# Shaping a minibinder for a Saccharothrix dehydratase

The binder covers a largely nonpolar surface on 3-hydroxyacyl-[acyl-carrier-protein] dehydratase from Saccharothrix, made up of a strand edge, neighboring helices and loops, and a stretch near the C-terminus. All structures and binding outcomes here are computed, not measured.

Target sequence: MIDADGIRAVLPHRPPMLLVDRVDECVDGERIRAVRQVVATEPWFAASGVPVADAYPQALMLESWAQTAGVLVTKESPNPDVLSGTVMLFGSASGVEFHGQVTAGQVMEHHVTIGRVIGDSVVAGGKTVVDGETVMTVDQIIMMFQPASVLRPQAVGKEESHA

Starting binder, 73 residues: MYTEEELEEIRKRIESGEEKVYKEIIQYAKENAGSAAFEVLQMVKIIRIMRKQGLNASVFLYLLLKLLKNFYN

The binder's third helix runs along the target's strand at Leu89 and Phe90, its fourth meets target Trp44 and Leu60, and its second reaches target Val150 to Pro153. Each candidate adds binder mutations to the best design so far and is compared with that design.

## 1. Positions 30, 39 and 42

With glutamate in place of Lys30 and Gln42, and isoleucine in place of Glu39, the candidate is predicted to bind more weakly. Backbone hydrogen bonds from Lys30 to target Val150 and from Glu39 to target Arg14 disappear. Glu42 bonds to target His13 but sits near target Glu63, where like charges probably repel.

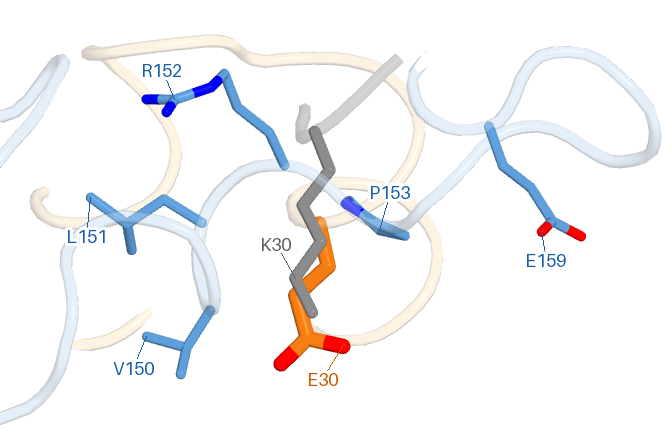
Glutamate (orange) in place of Lys30 (gray), beside target Val150 to Pro153 (blue). Here and below, any dashes link polar atoms that lie close in one sampled model; the text goes by what most predictions agree on, which may be fewer bonds.

## 2. Positions 23 and 45

Phenylalanine in place of Lys23 and arginine in place of Lys45 are expected to reduce affinity. Position 23 makes no lasting contact either way. Arg45 packs against target Phe90 and bonds to its backbone, where lysine only grazed it, so the contacts leave this loss unexplained.

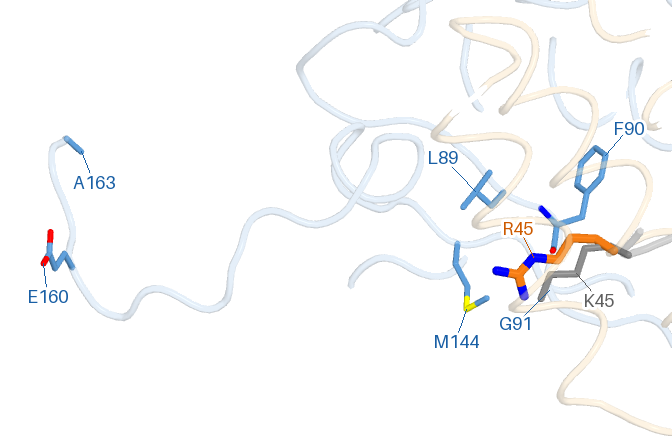
Arginine in place of Lys45, near target Phe90 and Gly91.

## 3. Positions 38 and 60

Tyrosine in place of Phe38, with isoleucine in place of Phe60, is expected to enhance affinity. Tyr38 keeps the ring's contacts with target Pro12, His13, Val82, Leu89 and Leu151 and adds a hydrogen bond to the backbone of target Met88, as does binder Gln42. These bonds may outweigh Ile60's loss of packing on target Met17, Ala59 and Glu63. Both mutations carry forward.

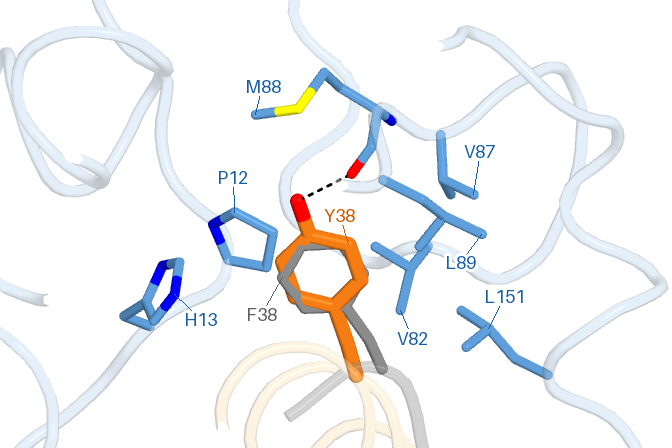
Tyrosine in place of Phe38, among target Pro12, His13, Val82, Met88 and Leu89.

## 4. Positions 23, 26 and 30

This candidate has histidine in place of Lys23, leucine in place of Ile26 and glutamate in place of Lys30, and is predicted to bind more weakly. Positions 23 and 26 stay off the target, making position 30 the likeliest cause. Glutamate cannot donate lysine's hydrogen bond to target Val150 and only brushes target Leu151 and Pro153.

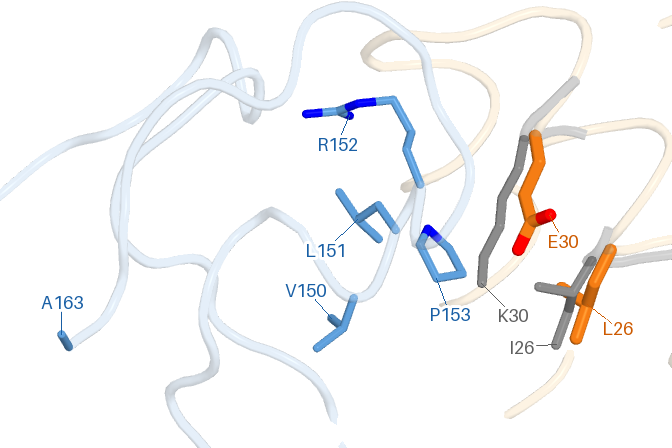
Glutamate in place of Lys30 and leucine in place of Ile26, with target Val150 to Pro153.

## 5. Positions 30, 46, 57 and 64

Tyrosine in place of Lys30 and Ile46, leucine in place of Ala57 and phenylalanine in place of Leu64 are expected to reduce affinity sharply. No reliable binding arrangement emerges, so the new contacts are unknown. Extra bulk may disrupt the fit, perhaps where Ile46 lay against target Leu62, Glu63 and Phe90.

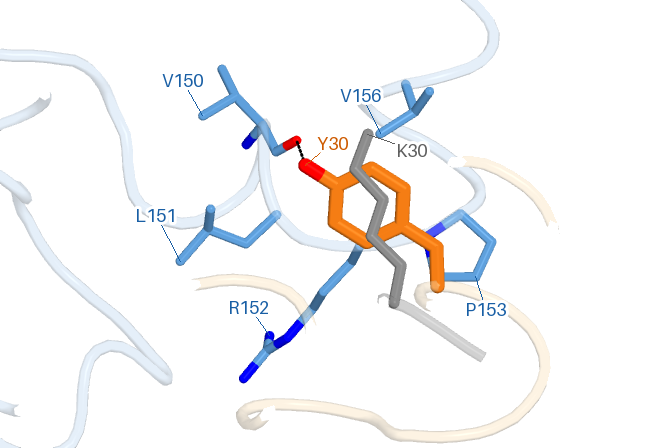
Tyrosine in place of Lys30, modelled near target Val150 to Pro153.

## 6. Positions 45 and 55

Given glutamine in place of Lys45 and phenylalanine in place of Leu55, the binder is predicted to bind more tightly. Lysine merely packed on target Phe90, whereas glutamine's amide, both a donor and an acceptor, also bonds to the backbone of target Phe90 and Gly91. Phe55 extends leucine's contact with target Phe98 to Val96, whose backbone now bonds to binder Gln53. Either mutation could account for the gain, and both stay.

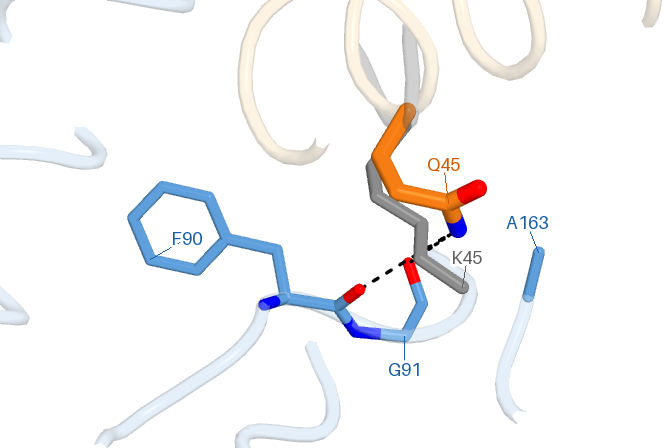
Glutamine in place of Lys45, beside target Phe90 and Gly91.

## 7. Positions 30, 41 and 50

Valine in place of Lys30 and Met50, with methionine in place of Leu41, is predicted to bind far more weakly. Met41 preserves leucine's contacts, but Val30 cannot bond to target Val150. Val50 retains only target Ala59, apparently too short to reach target Gln58, Leu62 and Phe98 as methionine did.

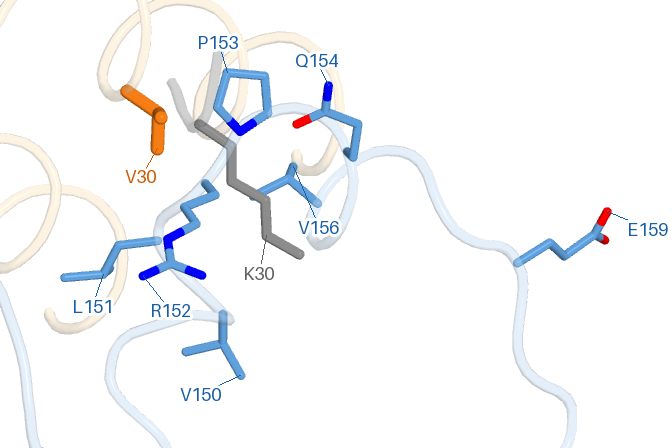
Valine in place of Lys30, facing target Val150 to Pro153.

## 8. Positions 30, 46 and 62

Glutamate in place of Lys30, leucine in place of Ile46 and tryptophan in place of Tyr62 are expected to reduce affinity greatly. Leu46 keeps the same partners, while Glu30 still packs but lacks the bond to target Val150. Trp62 leaves target Ala47 and scarcely meets target Ser48. These losses may add up.

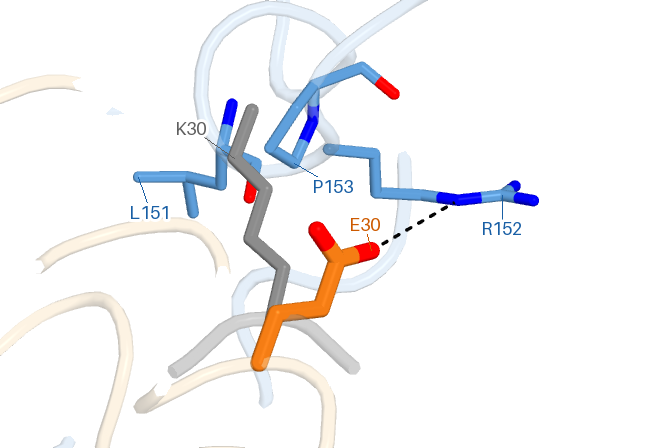
Glutamate in place of Lys30 near target Leu151 to Pro153, with the old binder superimposed on the new pose.

## 9. Positions 35 and 42

With leucine in place of Ser35 and valine in place of Gln42, the design is predicted to bind more weakly. Leu35, like serine, only skims target Asp81 and Val82. Valine has no polar group to maintain Gln42's bonds to the backbone of target Met88 and Phe90, a plausible source of the loss.

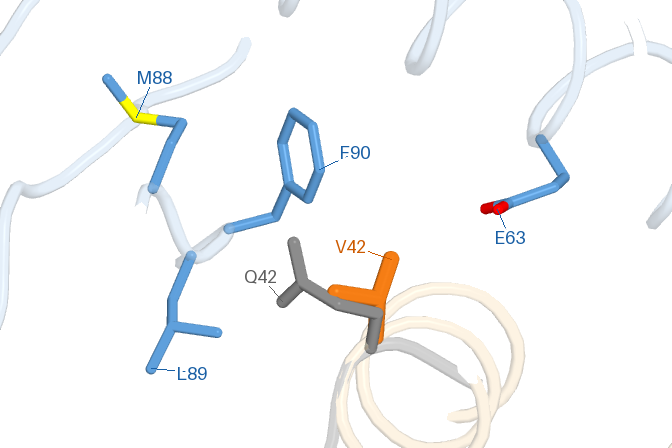
Valine in place of Gln42, near target Met88, Leu89 and Phe90.

## 10. Positions 27 and 56

Arginine in place of Gln27 and aspartate in place of Asn56 leave predicted affinity about the same. Position 27 stays clear of the target and position 56 only grazes target Ala59, so the new charges seem to have little to act on. Neither is kept.

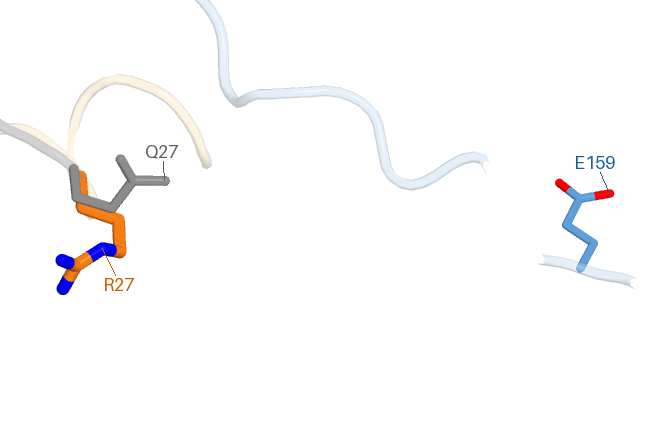
Arginine in place of Gln27, with target Glu159.

## 11. Positions 31, 39 and 42

Arginine in place of Glu31 and Glu39, plus tyrosine in place of Gln42, is expected to reduce affinity steeply. Arg31 loosens the contact with target Pro153, and Arg39 bonds to the backbone of target Pro12 instead of Arg14. Tyr42 packs widely and bonds to target Ala66 and Gln67, but the strand bonds of Gln42 vanish, as does that from binder Gln45 to target Phe90. New contacts apparently fail to compensate for those along the strand.

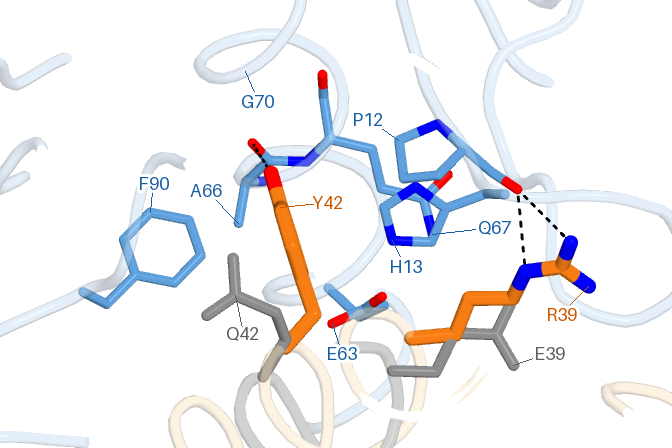
Tyrosine in place of Gln42 and arginine in place of Glu39, near target Pro12, His13, Ala66, Gln67 and Phe90.

## 12. Positions 30, 35 and 63

The candidate with arginine in place of Lys30, alanine in place of Ser35 and valine in place of Leu63 is predicted to bind more weakly. Arg30 reproduces lysine's contacts, and Ala35 gives up only a faint touch. Val63 stays on target Trp44 but trades target Leu60 for Ala47 and Ser48. No clear cause stands out.

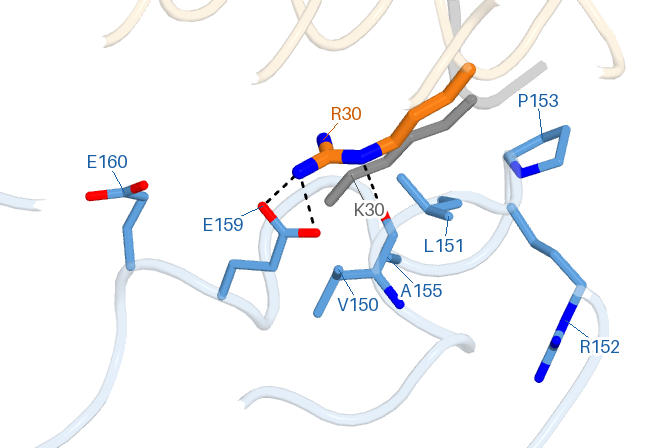
Arginine in place of Lys30, alongside target Val150 to Pro153.

## 13. Positions 35 and 57

Leucine in place of Ser35 and methionine in place of Ala57 are expected to reduce affinity. Leu35 now packs on target Pro12 and Asp81, while position 57 loses its slight touch on target Ala59. Binder Gln42 loses its bond to target Met88 and binder Met50 leaves target Leu62, suggesting a less favorable seating of the helix.

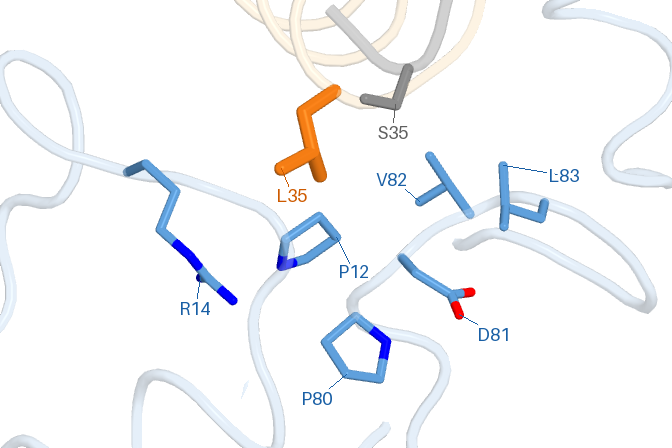
Leucine in place of Ser35, near target Pro12, Asp81 and Val82.

## 14. Positions 43, 53 and 55

With isoleucine in place of Met43, tryptophan in place of Gln53 and valine in place of Phe55, the candidate is predicted to bind more weakly. Ile43 adds packing on target Glu63, but Trp53 and Val55 lose their hold on the target. That removes backbone bonds to target Ala93 and Val96 and packing on target Val96 and Phe98, probably the greater effect.

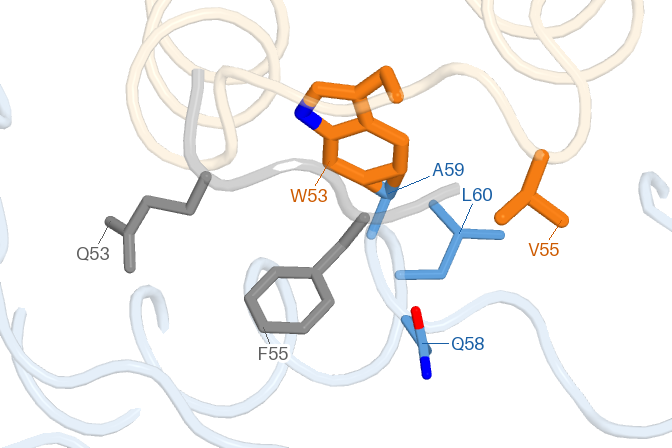
Tryptophan in place of Gln53 and valine in place of Phe55 near target Gln58 to Leu60, with the old binder superimposed on the new pose.

## 15. Positions 37, 41 and 60

Valine in place of Ala37, tyrosine in place of Leu41 and methionine in place of Ile60 are expected to enhance affinity. Val37 packs on target Leu151, which alanine hardly reached, and Tyr41 keeps leucine's contacts with target Leu89 and Leu151. The long, flexible Met60 adds target Met17 and Glu63. Fuller packing is the likely reason, and all three mutations are retained.

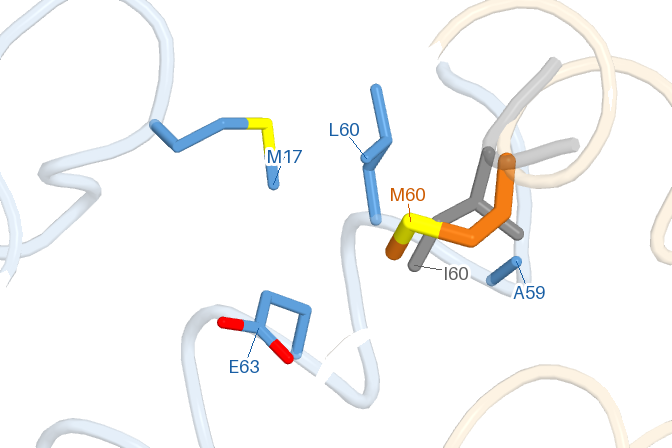
Methionine in place of Ile60, among target Met17, Ala59, Leu60 and Glu63.

## 16. Positions 35 and 39

Predicted affinity hardly moves with proline in place of Ser35 and methionine in place of Glu39. Pro35 rests on target Leu83 as serine did. Met39 packs on target His13 and Met17, where glutamate made only glancing contact, yet brings no evident gain. The best design so far stands.

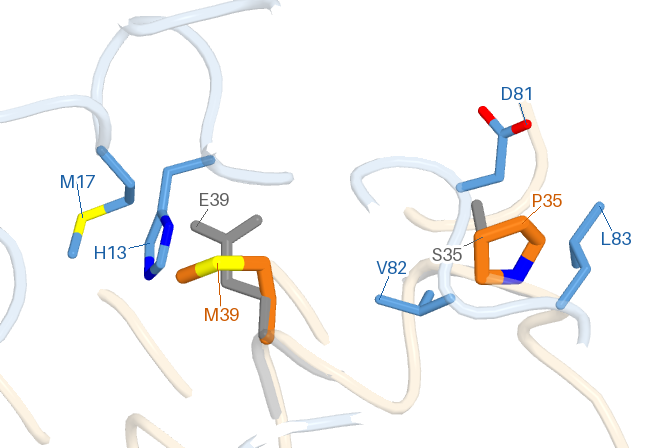
Methionine in place of Glu39 and proline in place of Ser35, with target His13, Met17 and Leu83.

## 17. Positions 4, 71 and 73

Aspartate in place of Glu4, isoleucine in place of Phe71 and glutamine in place of Asn73 are expected to leave affinity essentially unchanged. These positions lie near the binder's ends and make no persistent target contact before or after. The mutations are dropped.

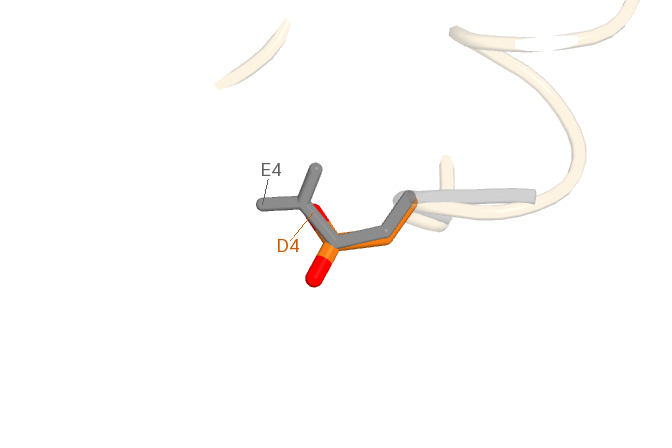
Aspartate in place of Glu4, with no target residue close enough to show.

## 18. Positions 30 and 62

Asparagine in place of Lys30, with lysine in place of Tyr62, is predicted to bind more weakly. The shorter Asn30 touches only target Arg152 and loses the bond to target Val150. Lys62 swaps packing on target Ala47 for a backbone bond to target Ser48, which seemingly does not make up the difference.

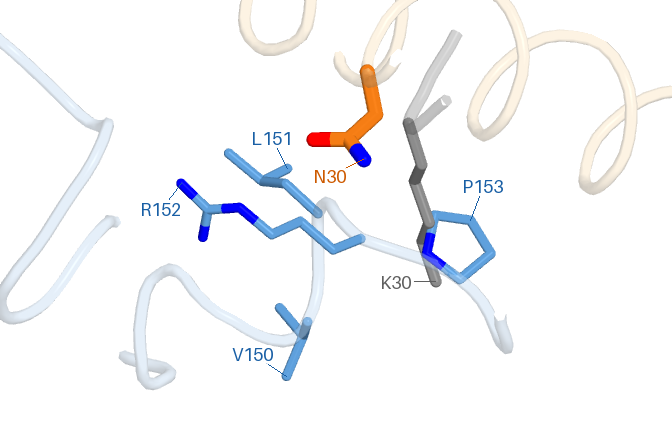
Asparagine in place of Lys30, near target Val150 to Pro153.

## 19. Positions 35, 36, 39 and 53

Proline in place of Ser35, lysine in place of Ala36, methionine in place of Glu39 and asparagine in place of Gln53 are together expected to enhance affinity. Pro35 and Met39 repeat their contacts from candidate 16, which points to the other two mutations or to the combination. Yet Lys36 stays off the target, Asn53 matches glutamine's backbone bonds to target Ala93, Gly95 and Val96, and binder Tyr38 loses its bond to target Met88. The contacts offer no clear explanation. All four mutations are kept.

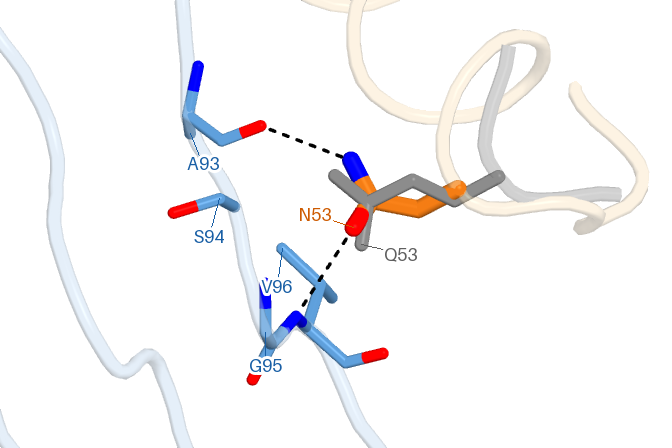
Asparagine in place of Gln53, beside target Ala93 to Val96.

## What this target wants from a binder

Candidate 19 is the best overall. It has a confidently modelled interface and is predicted to bind far more tightly than the starting binder.

Final sequence: MYTEEELEEIRKRIESGEEKVYKEIIQYAKENAGPKVYMVYQMVQIIRIMRKNGFNASVMLYLLLKLLKNFYN

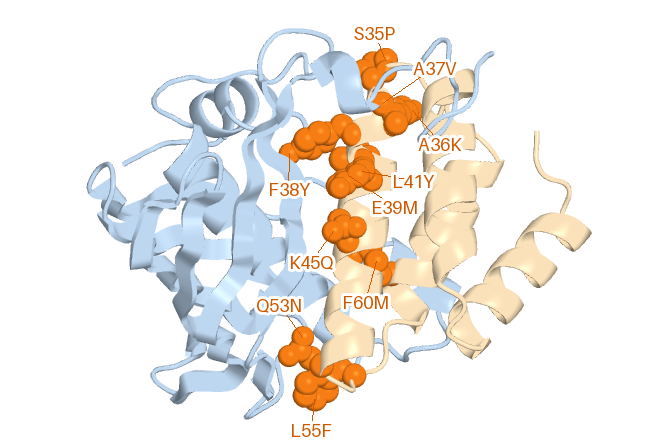
The final complex, with the target pale blue, the binder pale orange and side chains that differ from the start as orange spheres.

Mutations always came in groups, so the preference at any one position is an inference. The predictions favor neutral amides that bond to the target's exposed backbone from Met88 to Val96: binder Gln42, Gln45 and Asn53. They also favor keeping binder Lys30 against target Val150. Every candidate that replaced it fared worse, even when arginine kept its contacts.

Around these bonds, the predictions favor nonpolar packing. Binder Val37 and the aromatic Tyr38 and Tyr41 cover the patch at target Leu89 and Leu151. Binder Ile46, the long Met50 and the aromatic Phe55 span target Leu62 to Phe98, while binder Met60 reaches target Met17, and binder Tyr62 and Leu63 meet target Ala47 and Trp44.

The changes to avoid, by these predictions, are an acidic, nonpolar or aromatic replacement for binder Gln42, a bulky ring at position 53, short side chains at 50 and 55, and leucine at 35. An added contact is not enough in itself, especially if it costs hydrogen bonds along the target's strand.